# Editing a minibinder against a bacterial fasciclin domain-containing protein

Target sequence: MPRRCRFVHVRPSRTVQAAGLESALTGPGPFTVFAPTDAAFNALPAGALNALLQDPQALSEVLLYHVVSGKVLAADVVNLTSATTLQGQSVTIDASNGVLVNDAQVIQTDVEASNGVIHVIDKVLLP

Starting binder sequence: MEVLKRLLKEMRKVAEKKGSKEALELVEKMEREVERVEKEGSESERREALIKFMRYFAIIVAAL

Predicted starting complex, target first:
Amino acid sequence: MPRRCRFVHVRPSRTVQAAGLESALTGPGPFTVFAPTDAAFNALPAGALNALLQDPQALSEVLLYHVVSGKVLAADVVNLTSATTLQGQSVTIDASNGVLVNDAQVIQTDVEASNGVIHVIDKVLLP
Amino acid sequence: MEVLKRLLKEMRKVAEKKGSKEALELVEKMEREVERVEKEGSESERREALIKFMRYFAIIVAAL
Repeated sequence: MPRRCRFVHVRPSRTVQAAGLESALTGPGPFTVFAPTDAAFNALPAGALNALLQDPQALSEVLLYHVVSGKVLAADVVNLTSATTLQGQSVTIDASNGVLVNDAQVIQTDVEASNGVIHVIDKVLLP
Repeated sequence: MEVLKRLLKEMRKVAEKKGSKEALELVEKMEREVERVEKEGSESERREALIKFMRYFAIIVAAL
């Protein structure tokens, strides 16, 4: 057992199992979700959507890249320069001219839900 | 469509663990939509189902 210690854990894509939807979303709420519009999804190349439909790991990672733990309101977002997503990578936040999350503009904020907040964005976030 | 079904099963488990009736109802509604589209849906409907799934995902997560 001790020989299976830390260097055995340097499996690049193998840590993806920790990024599964069940394990990531079982954690405590509330959650903040950046939700693209239908138009944002339709702007993706057809090959990108088809690839997601064929790869559960990729789709899970994209989905979790849109989720941040905690209730992050618009008032909080304007004080941030980044946020770590449930996928593990961060998004960049630029509130100097409207609110940008990476290259996506937030077009509707603070959509209250029963245990979280939704911010509507005009582009799909890709890690 | 198998990918969406797998992910919906995971979200169902979370909704059940947390006791979120709202999230569970949304998961079940989306499961029925995916099943219908898988059996009878055109390629256009499959793309629309993915987009609808992404919308439902946001609402489900925020209801957990």

Every structure and binding outcome here comes from computation, not from experiment.

## Mutant 1

Problem: The starting binder, our first parent, receives V14→Y, E22→L, R55→M and A62→L. On the target, V14 touches E22 and L25, binder E22 hydrogen-bonds to S114, R55 pairs with D38, and A62 sits against G116 and I118. Is the prediction better, worse or a tie?

Solution: Worse, by far. L62 reaches target F31, V33 and A113, but the D38 salt bridge and position 22's hydrogen bond disappear. Those losses may outweigh the added packing, or leucine may be too large here.

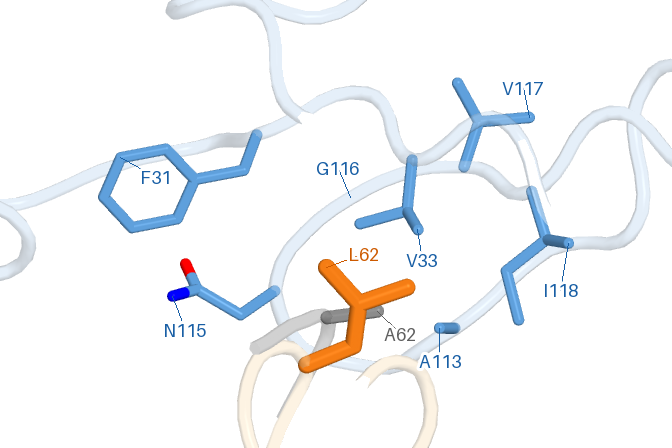
A62→L, with the old side chain gray and the new one orange, among target residues in blue, including F31, V33, A113 and I118. Here and below, any dashes link polar atoms that lie close in one sampled model; the text follows the consensus of the predictions, so the two can differ.

## Mutant 2

Problem: Binder K17 forms a salt bridge with target E22, R46 grazes target L53, and A62 shares backbone hydrogen bonds with target N115 and G116. How would you describe the impact of K17→R, R46→H and A62→V?

Solution: Positive, the prediction says, and this mutant becomes the parent. R17 keeps the bridge, H46 stays peripheral, and V62 adds target A113 and V117 while retaining the N115 bond. Compact, branched valine plausibly fills space that alanine leaves empty, though its effect is not isolated.

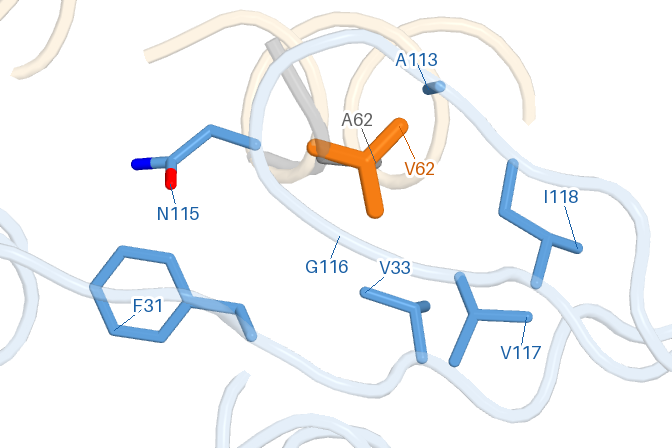
A62→V beside target A113, N115, G116, V117 and I118.

## Mutant 3

Problem: The edits are L7→F, M54→R, F57→L and A58→V. Together, the old residues cover target L21, V33, F41, L59, L63 and V67. Report the expected binding relative to the parent.

Solution: Likely much impaired. No reliable bound arrangement emerges, so new contacts cannot be assigned. Placing arginine's charge against nonpolar target F41, L59 and L63 is one possible cause.

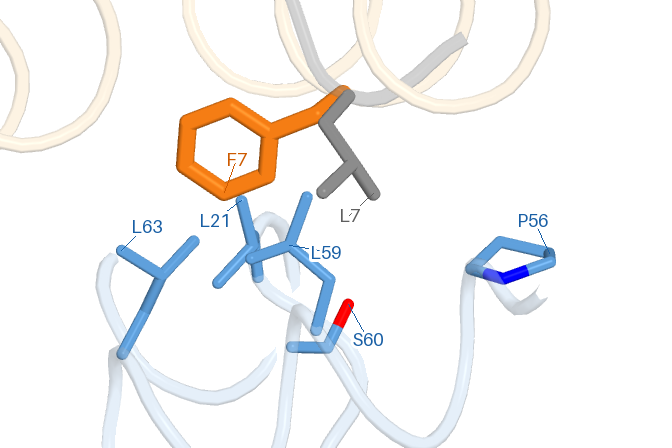
L7→F, overlaid on the parent's pose, near target L21, P56 and L59.

## Mutant 4

Problem: Binder I51 touches target D38 and F41, R55 pairs with that aspartate, and F57 lies against target L21, L63 and V67. Claim: I51→L, R55→H and F57→L leave binding about equal. True or false?

Solution: False; predicted binding is far worse. On the target, L51 keeps only F41 and L57 only L63, while H55 touches T37 and hydrogen-bonds to D38. Reduced nonpolar coverage and the missing salt bridge probably both contribute.

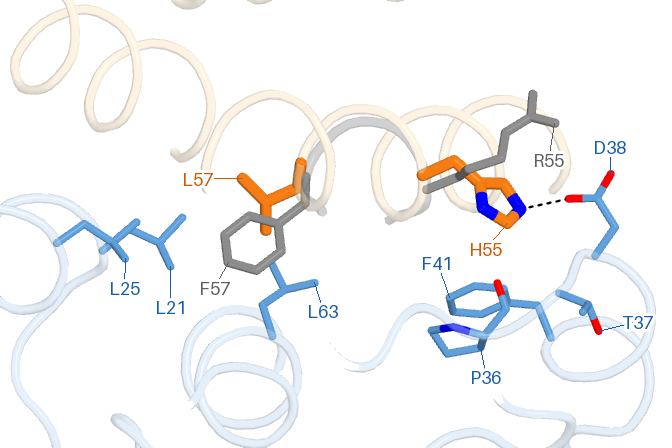
F57→L and R55→H with target L21, T37, D38 and L63.

## Mutant 5

Problem: Binder V61 contacts target L25, F31 and V33, A63 skims target S114 and N115, and L64 rests on target L25. Tag the V61→H, A63→L, L64→M mutant as better, worse or a tie.

Solution: Worse, as modelled. Binder L63 and M64 gain backbone hydrogen bonds to target S114 and N115, while H61 exchanges target V33 for V67. A polar ring may suit this greasy patch less well than valine.

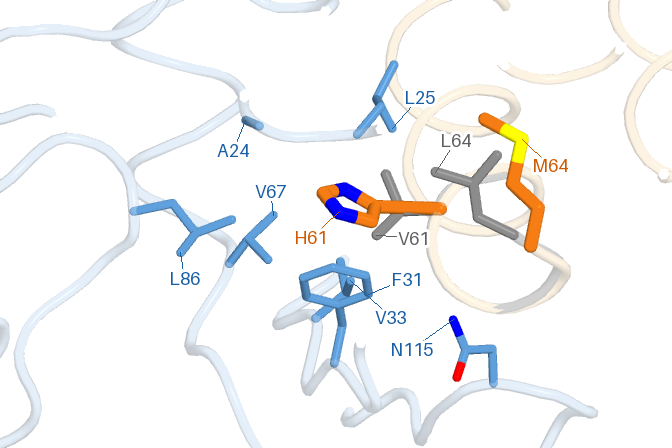
V61→H and L64→M near target L25, F31, V33 and N115.

## Mutant 6

Problem: Binder K9 and K21 have no lasting target contact, while E22 and H46 only brush target S114 and L53, respectively. What impact do you expect from K9→R, K21→R, E22→R and H46→K?

Solution: Negligible, most likely. The new arginines find no steady partner and K46 remains marginal, although binder R47 gains a bond to the backbone of target N42. Even a charge reversal seems tolerated at the fringe.

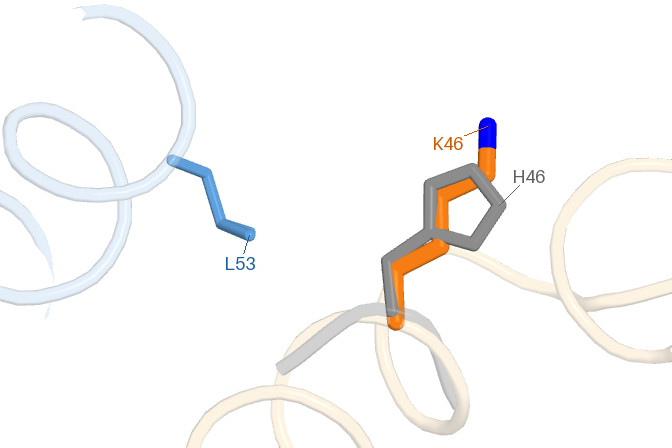
H46→K beside target L53.

## Mutant 7

Problem: Binder K13 and R17 both engage target E22, and L50 nestles among target L49, L53 and L59. Report the expected outcome of K13→A, R17→H and L50→V.

Solution: Likely impaired relative to the parent. A13 scarcely reaches target E22, H17 loses the salt bridge, and V50 gives up target L59. Mostly neutral histidine is presumably a poor partner for glutamate, and valine may be too short.

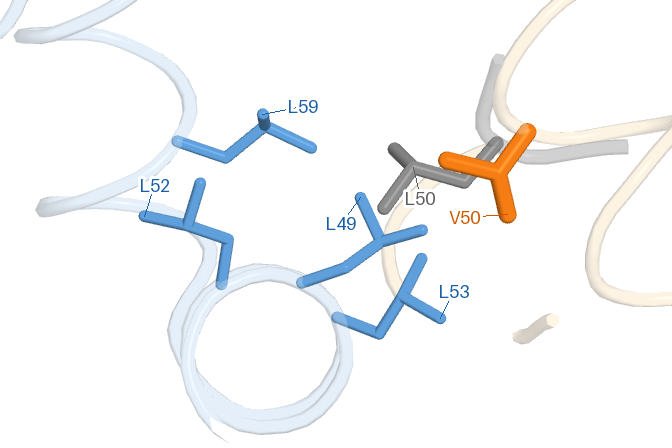
L50→V among target L49, L52, L53 and L59.

## Mutant 8

Problem: Binder L7 touches target L21 and L59, M54 meets target F41, L59 and L63, and R55 pairs with target D38. Claim: a mutant with L7→Y, M54→L and R55→W matches the parent. True or false?

Solution: False; it is predicted to bind far worse. Y7 adds target P56 and S60, but L54 loses target L59, and W55 trades the salt bridge for target A35. Binder V3 also loses target Q54 and D55, suggesting that tyrosine's bulk displaces its neighbor.

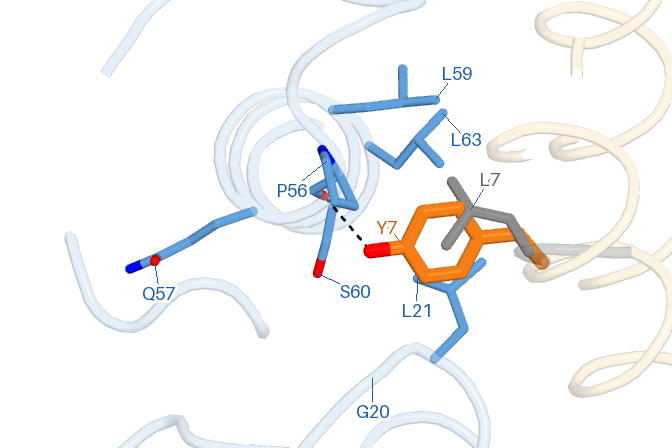
L7→Y with target L21, P56, L59 and S60.

## Mutant 9

Problem: The edits are R6→Q, L7→Q, K13→N and R47→T. On the target, R6 touches P56, L7 touches L21 and L59, and K13 touches E22; R47 has no steady partner. Better, worse or a tie?

Solution: A predicted tie, so the parent stays. Q7 preserves leucine's contacts and bonds to the backbone of target P56, which Q6 still touches. N13 hydrogen-bonds to target E22, and T47 meets target L49. Q7's hydrogen bond may offset the cost of its polarity.

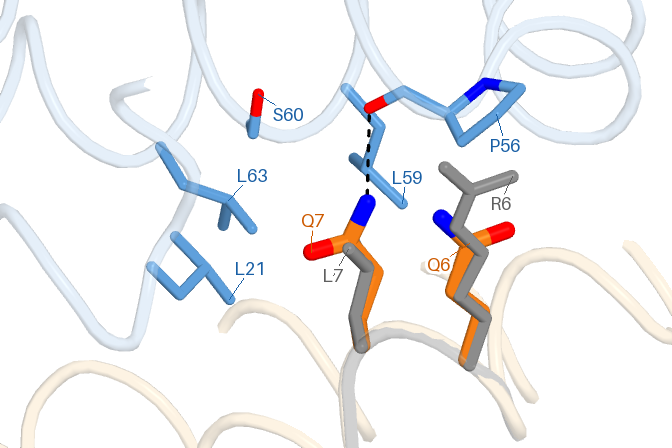
L7→Q and R6→Q near target L21, P56 and L59.

## Mutant 10

Problem: Binder R6 contacts target P56, F57 spans target L21, L63 and V67, and L64 touches target L25. How would you describe the impact of R6→K, F57→K and L64→Y?

Solution: Strongly negative, by prediction. K6 keeps its contact, but K57 holds only target L63, and Y64 leaves target L25. A new hydrogen bond from K57 to the target backbone probably cannot repay putting charge in a hydrophobic site.

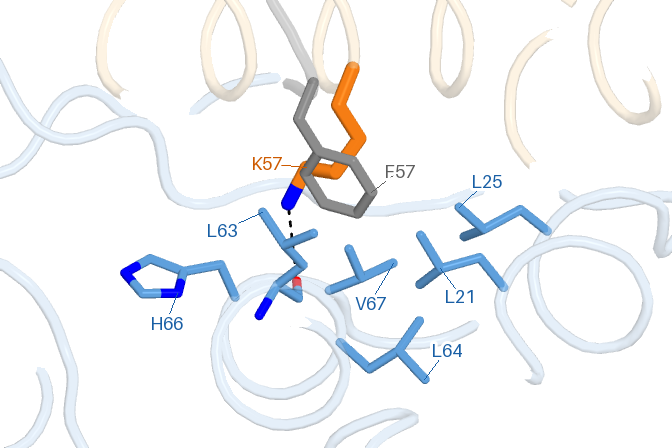
F57→K beside target L21, L63 and V67.

## Mutant 11

Problem: The edits are K13→R, F53→L, M54→F and I59→L. Binder K13 touches target E22, F53 and M54 share target L59 and L63, M54 also meets target F41, and I59 grazes target I118. Report the expected binding.

Solution: Likely improved, and this mutant becomes the parent. R13 forms a salt bridge with target E22, and F54 adds target V62 to methionine's contacts. Binder L53 and L59 hardly touch the target. The added charge pair and fuller aromatic packing are both plausible causes.

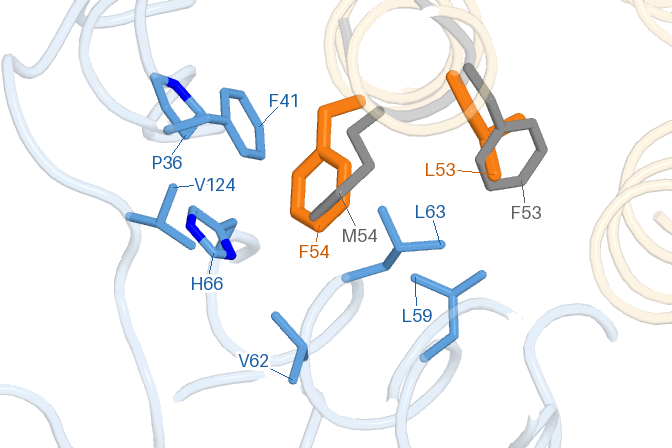
M54→F and F53→L with target F41, L59, V62 and L63.

## Mutant 12

Problem: Binder R6 rests on target P56 and M11 on target L21, while E40 has no stable contact. Claim: R6→M, M11→L and E40→D leave binding about equal. True or false?

Solution: True, as computed, and the edits are not kept. M6 and L11 retain the same partners, and D40 remains uninvolved. These contacts apparently need only some aliphatic surface, which old and new residues both supply.

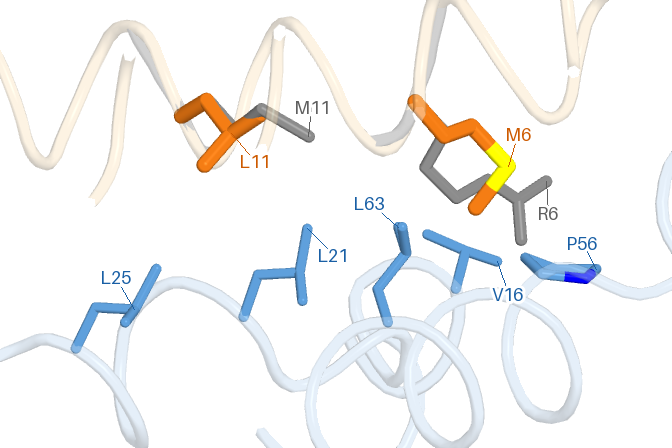
R6→M and M11→L near target P56 and L21.

## Mutant 13

Problem: Binder E22 bonds to target S114, F57 covers target L21, L63 and V67, A58 touches target V33, and L59 skims target I118. Tag E22→I, F57→W, A58→P and L59→I together as better, worse or a tie.

Solution: Far worse in the prediction. W57 adds target L25 and P58 adds target A35 and I118, while I22 loses the hydrogen bond. The broader packing does not explain the drop. Proline may distort the third helix, and tryptophan may crowd its site.

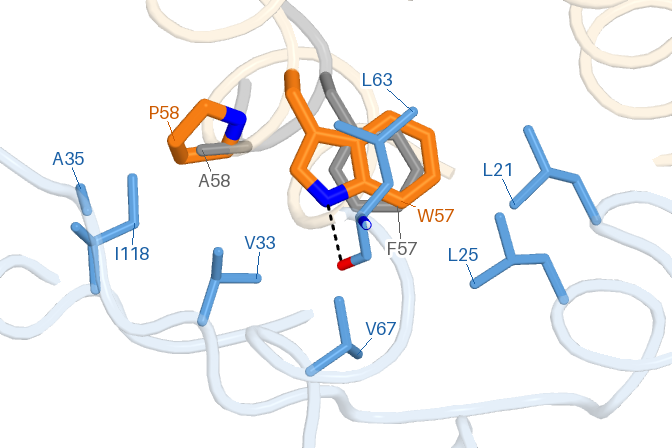
F57→W and A58→P among target L21, L25, V33, A35 and L63.

## Mutant 14

Problem: Binder M11 touches target L21, whereas V27 and V37, in the second helix, make no persistent target contact. What impact do you expect from M11→L, V27→I and V37→A?

Solution: Most likely negligible, leaving the parent in place. L11 still meets target L21, and I27 and A37 stay off the interface. As in mutant 12, leucine seems an adequate substitute at position 11.

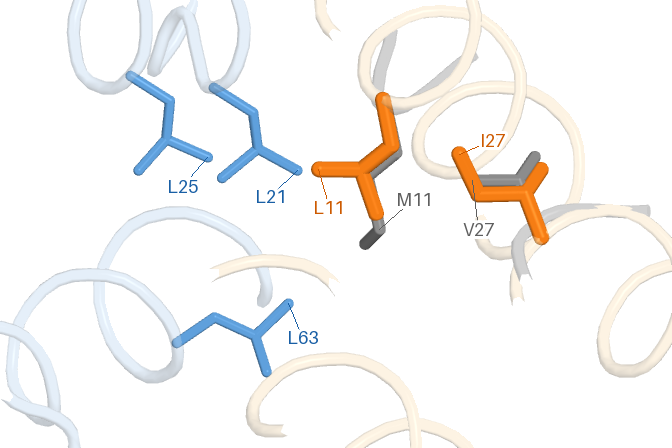
M11→L and V27→I with target L21, L25 and L63.

## Mutant 15

Problem: Binder L50 contacts target L49, L53 and L59, F57 contacts target L21, L63 and V67, and A58 faces target V33. Report the expected outcome of L50→F, F57→T and A58→L.

Solution: Likely severely impaired. On the target, F50 adds F41 and L52, and L58 adds A35 and H66, but T57 retains only L63. Extra bulk elsewhere apparently cannot replace the ring at 57, and may itself disturb the fit.

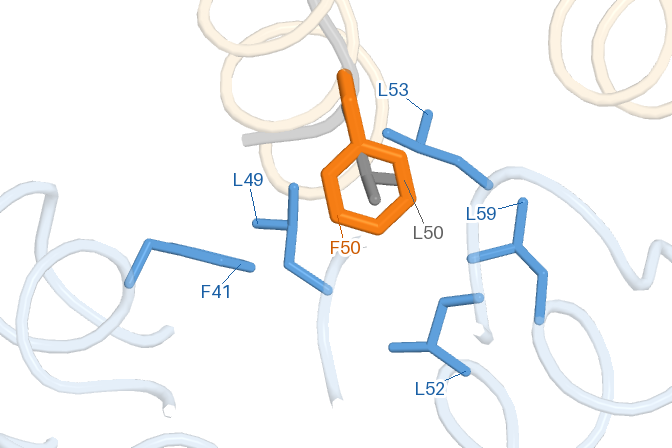
L50→F among target F41, L49, L52, L53 and L59.

## Mutant 16

Problem: Binder E10 bonds to the backbone of target L21 and E22, V14 touches target E22 and L25, R47 meets target L49, and F57 covers target L21, L63 and V67. Claim: E10→L, V14→P, R47→P and F57→V leave binding about equal. True or false?

Solution: False; modelled binding is far worse, and the binder cannot be placed with confidence. Prolines could disrupt both contacting helices, while leucine cannot make glutamate's side-chain hydrogen bonds.

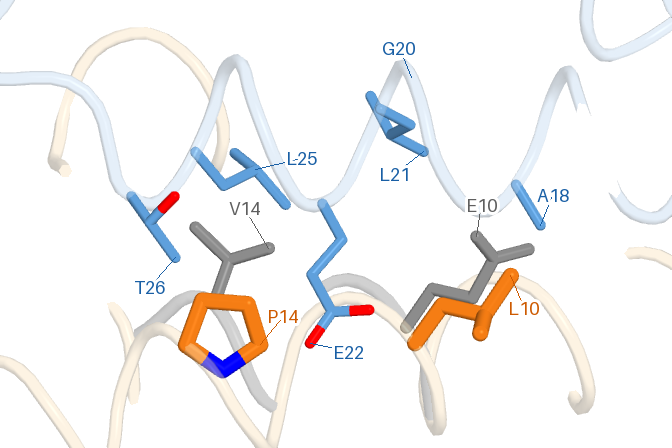
E10→L and V14→P near target L21, E22 and L25.

## Mutant 17

Problem: Binder F54 sits among target F41, L59, V62 and L63. Binder V62 lies against target A113 and G116 through I118, and L64 touches target L25. Is the F54→R, V62→R, L64→A mutant better, worse or a tie?

Solution: Far worse, computationally, with no trustworthy complex to inspect. Long, charged arginines probably fit poorly in these largely nonpolar sites, consistent with mutant 3.

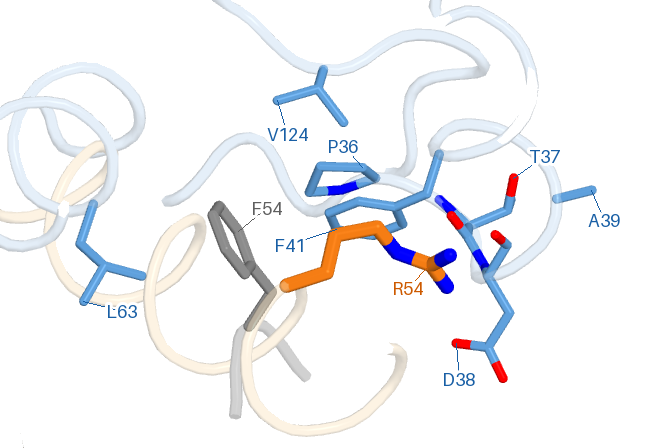
F54→R, superimposed on the parent's pose, near target D38, F41 and L63.

## Mutant 18

Problem: Binder E10 bonds to the target backbone at L21 and E22, as K18 does at L25 and G27. Binder L50 contacts target L49, L53 and L59, while binder L53 brushes target L59 and L63. Describe the impact of E10→D, K18→E, L50→M and L53→V.

Solution: Strongly negative, according to the prediction. D10 and E18 lose those backbone bonds and V53 loses contact, although M50 adds target L52. Aspartate is probably too short, and glutamate cannot donate hydrogen bonds to backbone carbonyls as lysine can.

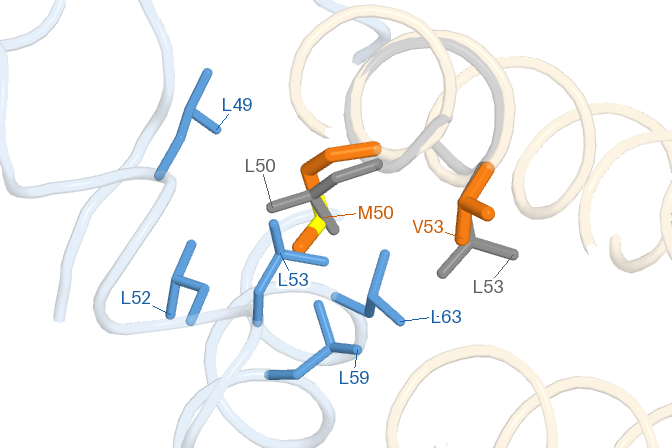
L50→M and L53→V beside target L49, L52, L53 and L59.

## What the target wants

The best design is mutant 11, predicted to bind far better than the start. It carries K17→R, R46→H and A62→V from mutant 2, plus K13→R, F53→L, M54→F and I59→L.

Final binder sequence: MEVLKRLLKEMRRVAERKGSKEALELVEKMEREVERVEKEGSESEHREALIKLFRYFALIVVAL

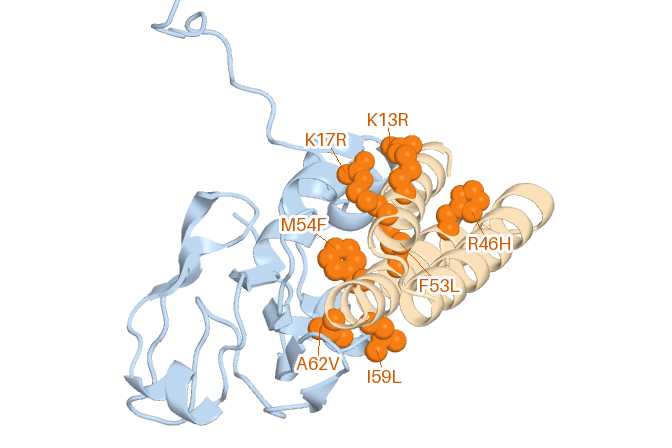
The final complex, with the target pale blue, the binder pale orange and side chains that differ from the start as orange spheres.

Because edits always come in groups, preferences at single positions are inferences. The predictions favor a closely fitted hydrophobic face on the binder's third helix: leucine at 50, phenylalanine at 54 and 57, alanine at 58, and valine at 61 and 62. On the first helix, V3, L7, M11 and V14 extend that face, with glutamine tolerated at 7 and leucine at 11.

Around this core, they favor polar anchors: binder R13 and R17 for target E22, binder R55 for target D38, and binder E10 and K18 for the target backbone. Peripheral binder positions such as 6, 9, 21, 40 and 46 appear permissive.

The predictions argue against charge at binder positions 54, 57 and 62, aromatic rings at 7, and prolines in the contacting helices. Every mutant that replaces binder F57 or R55 fares far worse, even when it gains contacts elsewhere.